Shaping a Minibinder Against Ribonuclease P Protein

How should a binder meet a surface where positively charged arginines and lysines lie among aromatic and aliphatic side chains? Charged groups need water or a polar partner, while nonpolar groups favor burial. The protein component of ribonuclease P from Syntrophus aciditrophicus poses this problem to a 93-residue minibinder, which meets it mainly through helix 3. All structures here are computer models, and all binding outcomes are predicted from them rather than measured.

Target sequence: MKKLTLKKSERIRKRRSYLQIYQHGKRSFTKHFTIVVSENDLDFPRLGMTVTKKIGNAVKRNRIKRLIREFFRLNKDRFKASQDIVIIAKGNTSSMKYADVCRELGVLLTKEPQNITQE

Starting binder: SPMVDTMRILVAILMKDDPENRKKSEEIADEIERLMAEVARVEKELAKAQKDGDKKKSEDLKMDLLEAEAERDSNIFRLKNRIRRAYEAIMAQ

Modelled complex:
């Protein structure tokens, strides 16, 4: 069985990159997340995430980050290959389980371009 | 803000007979303006930190700015959706 990992090259780490993606990417909004998608020149997807200070302490913020990373890691082959994806966690995520994250972010899992619009 | 002013006019017109929806929508408009002011304040702090050469503070403020902008934009999306639904409800009559 092939091991699924999140490589360093698959992470968006520089704050300038976050700002550029947010400014120029396609934004969509769910109950707990702002999702921004931008094309990249790579042949694999990259993930950046940040968590608003309103969510809580470092433990709570790191927990939701781990759930989002796990979602990306386990579903890597179902993302469009040339996408940079920034996830901004907002609102109260403290009660979310992995299944809740999958339901809310599952719209990202497609093999063809889609208009991602959520109300 | 001209954008927010336009949305308040639409709320007043389209929600004339729905005072609960109008009140809630005006509260969202107020929050958008508060967040616009917060974004402007953080932008000013970031510009100062960059001019001072404080790289650590600049990087932290860039993330604060992104988060404030995301919250503002989420509320703009909420208000636009409430306006659209009110318009659709009128057209269904």
């Amino acid at each position: 069985m092939k091991k699924l990992t999140l490589k360093k090259s698959e992470r968006i780490r520089k704050r300038r990159s976050y700002l550029q993606i947010y400014q120029h990417g396609k934004r969509s909004f769910t109950k707990h997340f702002t999702i921004v998608v931008s094309e990249n020149d790579l042949d694999f997807p990259r993930l950046g995430m940040t968590v608003t200070k309103k969510i809580g302490n470092a433990v709570k913020r790191n927990r939701i980050k781990r759930l989002i990373r796990e979602f990306f890691r386990l579903n890597k082959d179902r993302f469009k290959a040339s996408q940079d994806i920034v996830i901004i966690a907002k609102g109260n995520t403290s009660s979310m389980k992995y299944a809740d994250v999958c339901r809310e972010l599952g719209v990202l899992l497609t093999k063809e371009p889609q208009n991602i619009t959520q109300e | 803000s001209p954008m927010v002013d336009t949305m308040r006019i639409l709320v007043a017109i389209l929600m004339k007979d729905d005072p609960e929806n109008r009140k809630k929508s005006e509260e969202i408009a107020d929050e958008i303006e508060r967040l616009m002011a917060e974004v402007a304040r953080v932008e000013k702090e970031l510009a100062k930190a960059q001019k001072d050469g404080d790289k650590k503070k600049s990087e932290d403020l860039k993330m604060d700015l992104l988060e404030a902008e995301a919250e503002r934009d989420s509320n703009i999306f909420r208000l636009k959706n409430r306006i659209r639904r009110a318009y659709e409800a009128i057209m269904a009559q």

Every substitution is made in the incumbent, the best binder so far, and each mutant is compared with it.

Is the E69L, D73W mutant a better binder than the starting design?

Result: No, it is predicted to be far poorer. Binder E69 and D73 originally touch target Y22, and D73 also pairs with target R27 and rests against F29. The mutant has no reliable pose. Tryptophan cannot keep the salt bridge, but this pair alone does not separate the substitutions.

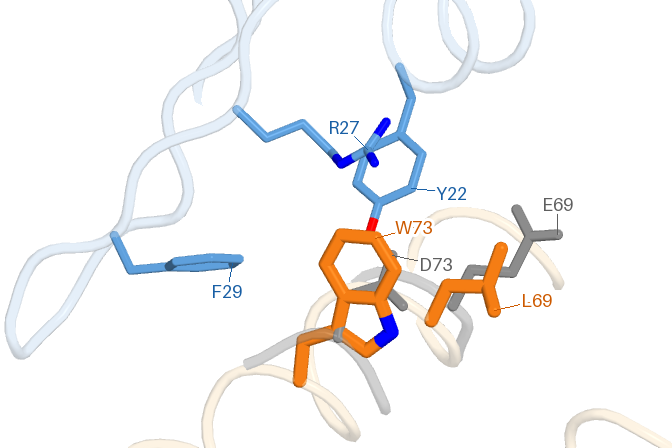
D73W and E69L near target Y22, R27 and F29, with old side chains gray, new ones orange and target residues blue. Dashes in these pictures mark polar contacts in a single prediction; the description keeps to bonds found in a majority of the models.

If we swap in E69L alone, does the binder hold on any differently?

Result: Yes, it is predicted to hold far better, and it becomes the incumbent. Leucine keeps the packing and backbone hydrogen bond with target Y22, and plausibly covers the ring without the cost of burying a charge. This also implicates D73W in the previous loss.

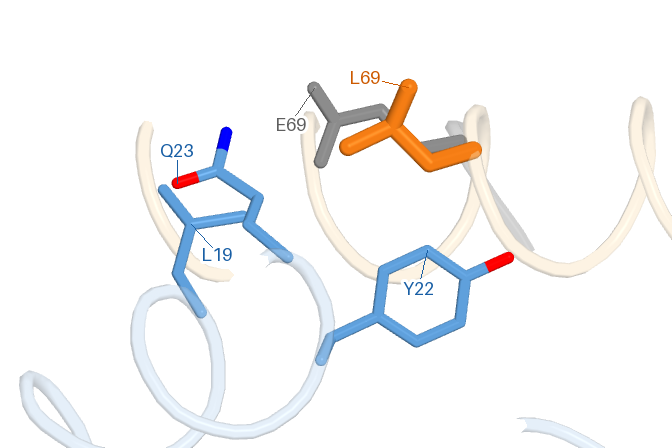
E69L with target L19, Y22 and Q23.

Can we order K55E, R72K, F77Y without losing binding?

Result: Yes, predicted binding holds steady, and the incumbent stays. Tyrosine lies on target F29 as phenylalanine does. Binder E55 only grazes target R16, and position 72 makes no lasting contact either way.

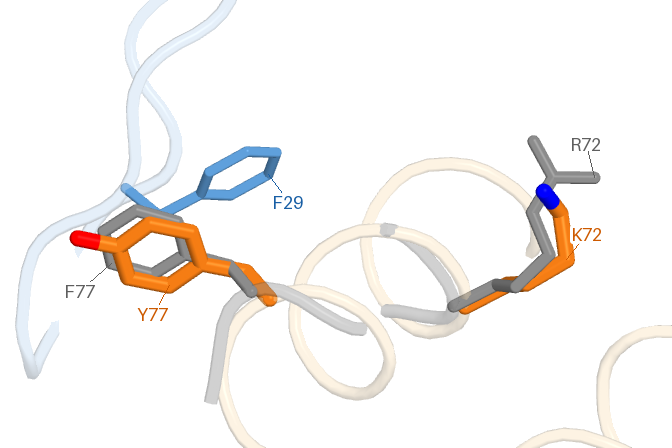
F77Y and R72K with target F29.

Does S74D gain or lose affinity?

Result: It loses predicted affinity and is dropped. Aspartate replaces serine's hydrogen bond to target K90 with a salt bridge, but still lies against target F29. Stripping water from a charge beside that ring may cost more than the pairing returns.

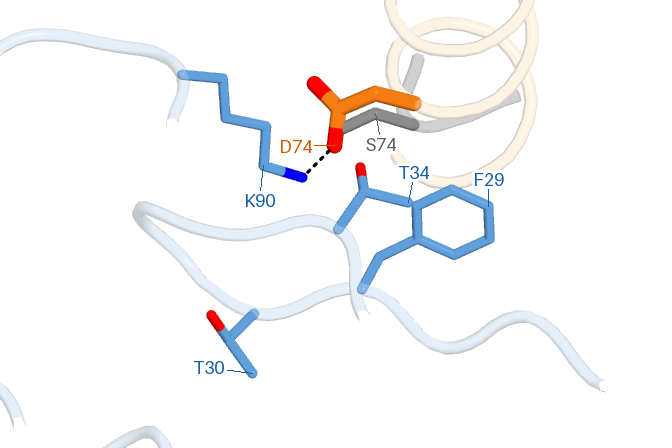
S74D with target F29, T30, T34 and K90.

Is E67Y, E71S, S74Y a better binder than the incumbent?

Result: No, they are on par in the prediction. Binder Y67 extends glutamate's packing on target T52 to T50, V51 and I88. However, S71 gives up the salt bridge to target K54, and Y74 the hydrogen bond to target K90. Gains and losses may cancel.

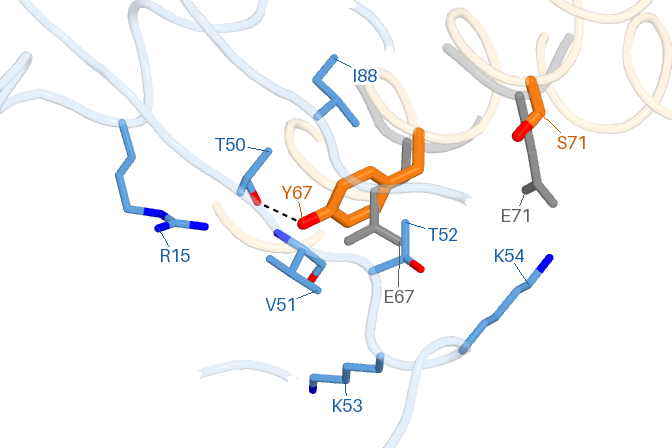
E67Y and E71S with target T50, V51, T52, K54 and I88.

Does swapping in E59D change the binder's hold?

Result: Not really; the modeled hold is about the same, so the incumbent stays. Glutamate brushes target R16, whereas the shorter aspartate settles against target R15. Both keep a negative charge near the arginines.

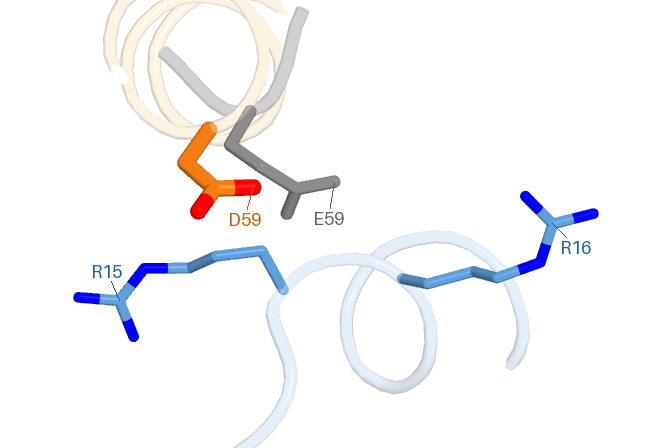
E59D with target R15 and R16.

Can we make M63Q without sacrificing binding?

Result: Yes, binding is expected to stay level, leaving the incumbent in place. Methionine packs against target R15 and T50, while glutamine hydrogen-bonds to T50, apparently a fair exchange.

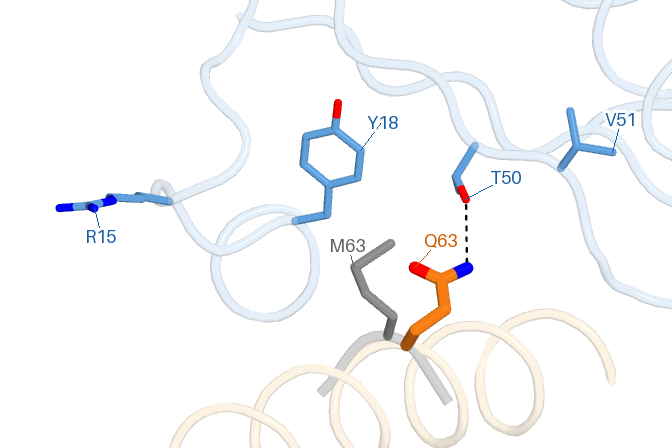
M63Q with target R15, Y18, T50 and V51.

Does affinity rise or fall with E31K, K62H, E71D?

Result: Neither, by the prediction. Binder position 31 loses its salt bridge to target K54, while D71 keeps one. Position 62 moves from target L19 to R15 and R16, with no net benefit for the combination.

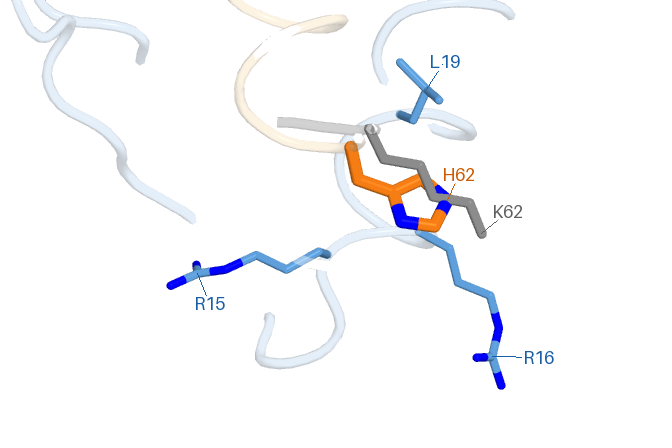
K62H with target R15, R16 and L19.

Does K62Y, L66E, A70L make a better binder?

Result: No, predicted binding is far poorer, and the pose shifts. Binder L66 nestles among target Y18, L19, Y22 and I88; glutamate loses Y18 and I88 and reaches Q23. Position 70 leaves target T34 and I88 for Y22, R27 and V36, while position 62 stays on target L19. Charge in a nonpolar patch and added bulk nearby are both plausible causes.

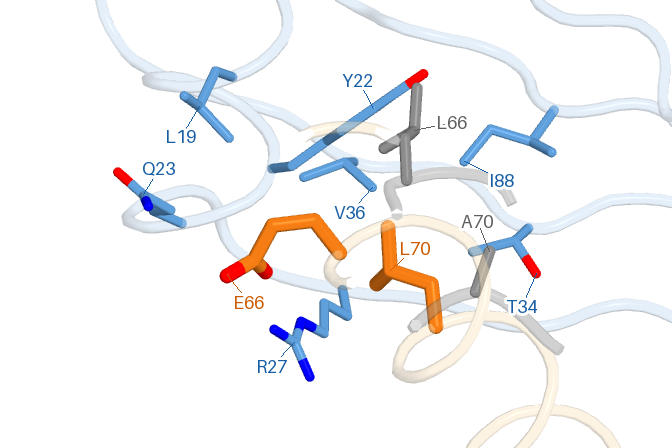
L66E and A70L with target L19, Y22, Q23, R27, V36 and I88.

With L66T, E67Q, F77L, does the binder hold on differently?

Result: Yes, it is predicted to lose much of its hold. The incumbent's L66 covers the nonpolar patch, its E67 touches target T52 and K53, and its F77 meets target F29. The mutant cannot be placed reliably, so its contacts are unknown. Shrinking two hydrophobic side chains may remove too much packing.

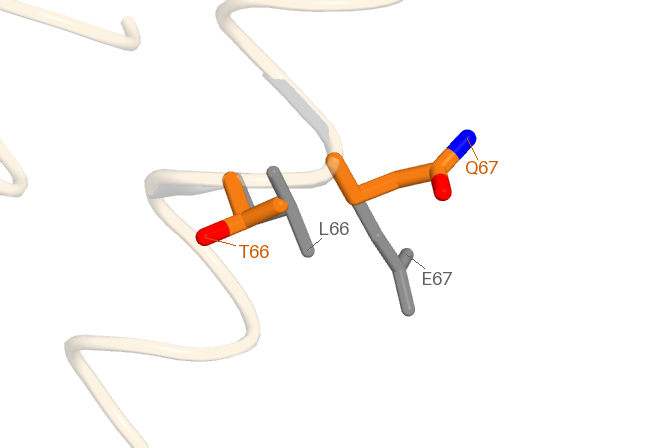
L66T and E67Q, with the old binder laid onto the new pose and no target residue near enough to draw.

Can we order E59D, K62Y without worrying about binding?

Result: Yes, binding is predicted to improve, and both substitutions join E69L in the incumbent. Binder D59 again rests on target R15. Where lysine touches only target L19, Y62 also lies against R15 and R16 and hydrogen-bonds to R16. Since E59D alone is neutral, tyrosine probably supplies the gain, perhaps with help from D59. An aromatic ring suits arginine's flat, charged end.

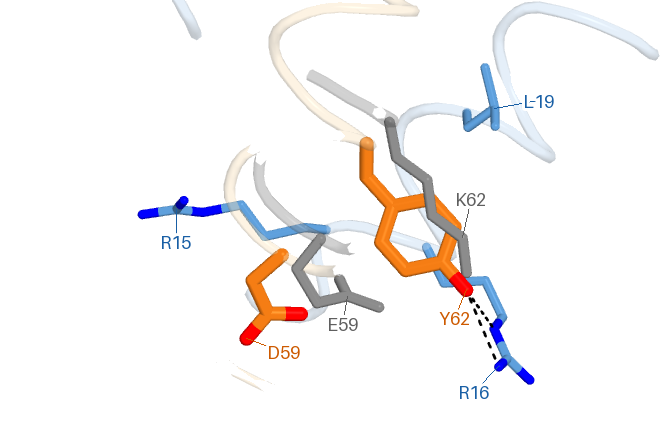
K62Y and E59D with target R15, R16 and L19.

Does P2L, A40K, E71D gain or lose affinity?

Result: The prediction shows neither gain nor loss. Binder positions 2 and 40 stay clear of the target. The shorter D71 loses the salt bridge to target K54, suggesting that this pairing is dispensable.

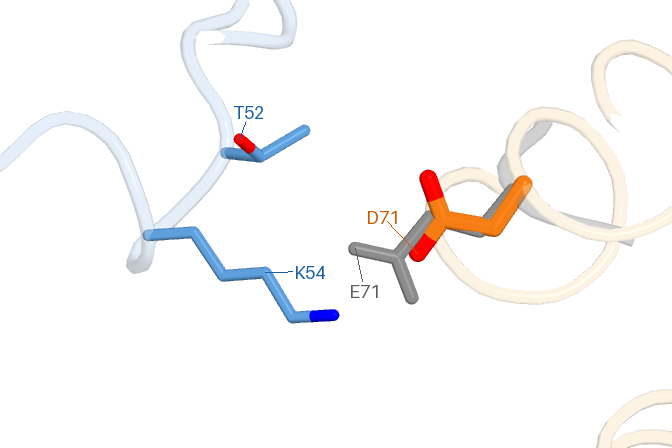
E71D with target T52 and K54.

Is F77W a better binder than the incumbent?

Result: No, their predicted binding is comparable. Tryptophan keeps target F29 and adds T30, but contacts lapse elsewhere, including that of binder S74 with F29. The larger ring brings no evident advantage.

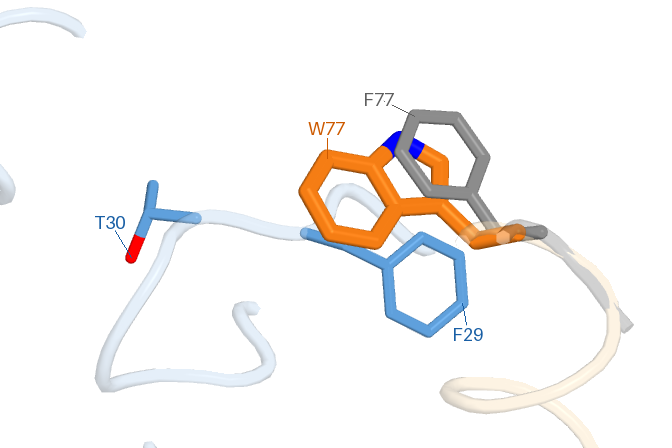
F77W with target F29 and T30.

If we introduce Y62D, M63Y, E67W, does the hold change?

Result: Yes, the modeled hold weakens. Binder D62 retains target L19 but loses R15 and R16. Binder Y63 trades target R15 for K14, and W67 gains target T50 and V51 while leaving K53. Losing the ring against the arginines is a plausible cause, though no substitution is isolated.

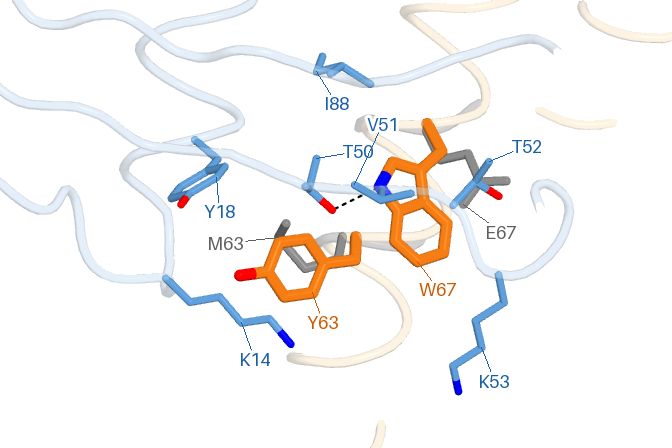
E67W and M63Y with target K14, Y18, T50, V51 and T52.

Can we make D52E, K55E, E67L without losing binding?

Result: Yes, predicted binding improves slightly, and all three are carried forward. Binder positions 52 and 55 make no lasting target contact. Leucine keeps glutamate's packing on target T52 but gives up K53, while binder D59 gains a salt bridge to target R15. Leucine may be cheaper to bury, but the small gain belongs to the group.

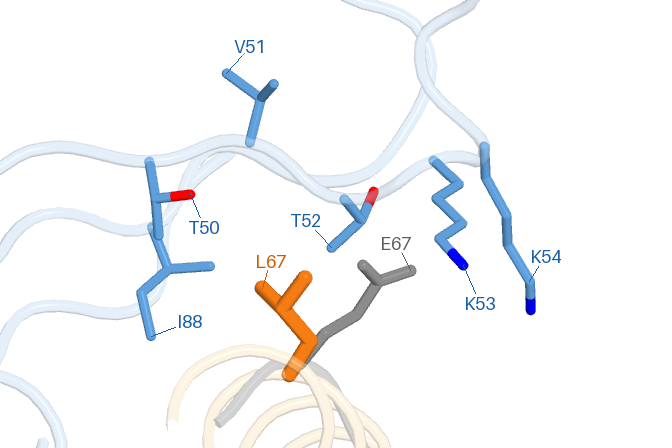
E67L with target T50, V51, T52 and K53.

Does affinity rise or fall with Y62E, L67I, S74D?

Result: Predicted affinity falls. Binder E62 only skims the target arginines that tyrosine covers, and I67 scarcely reaches target T52. Binder D74 again turns a hydrogen bond to target K90 into a salt bridge. S74D is unfavorable alone in an earlier incumbent, and looser packing may also contribute.

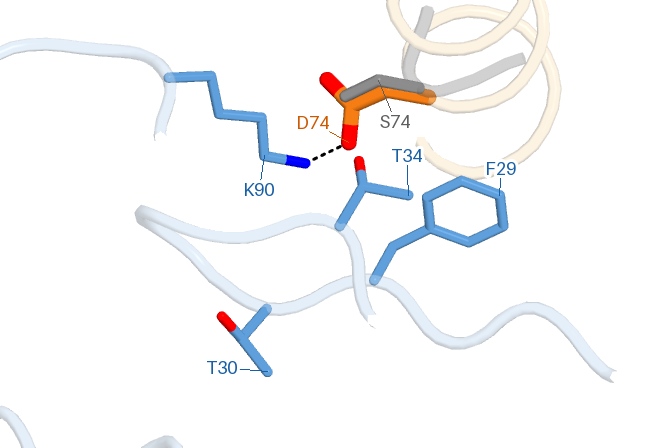
S74D with target F29, T30, T34 and K90.

Is I9A, N21E a better binder than the incumbent?

Result: No, the two are predicted to be on par. These positions, in binder helices 1 and 2, have no lasting target contact before or after, and the incumbent stays.

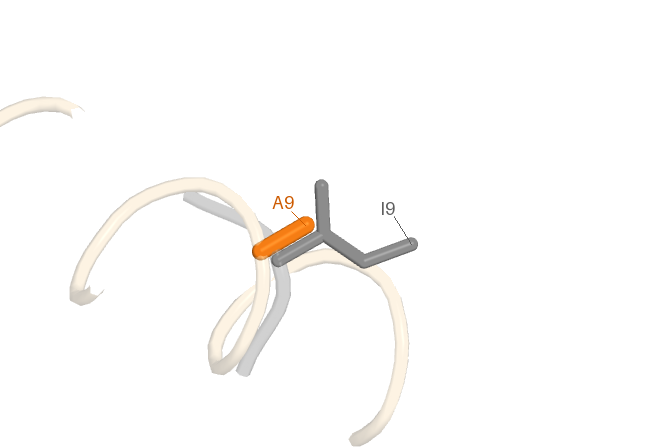
I9A, with no target residue near enough to draw.

The overall best design carries D52E, K55E, E59D, K62Y, E67L and E69L. It is predicted to bind far better than the start, with a confidently modeled interface.

Final binder: SPMVDTMRILVAILMKDDPENRKKSEEIADEIERLMAEVARVEKELAKAQKEGDEKKSDDLYMDLLLALAERDSNIFRLKNRIRRAYEAIMAQ

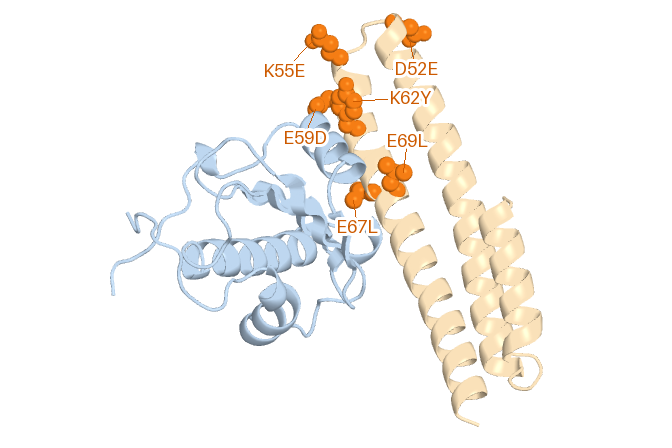
The final complex, with the target pale blue, the binder pale orange and side chains that differ from the start as orange spheres.

The predictions favor a binder helix with a nonpolar center. Leucine at 69, against target Y22, gives the clearest gain. Binder L66 covers target Y18, L19, Y22 and I88, with a small alanine beside it at 70. Leucine at 67 suits target T52, though the evidence is weaker, and position 63 accepts methionine or glutamine against target T50.

Around that center, the predictions favor tyrosine at binder position 62 against target R15 and R16, with binder D59 and D60 pairing with R15. Binder D73 links target Y22 and R27, a neutral serine at 74 hydrogen-bonds to target K90, and phenylalanine, tyrosine or tryptophan at 77 covers target F29.

They disfavor tryptophan at binder position 73 and aspartate at 74. On the evidence of combined substitutions only, they also caution against acids at 62, polar residues at 66, added bulk at 70 and losing the ring at 77. Despite this site's positive charge, a new salt bridge does not ensure better predicted binding, and the clearest gains come with uncharged side chains that fit against the target.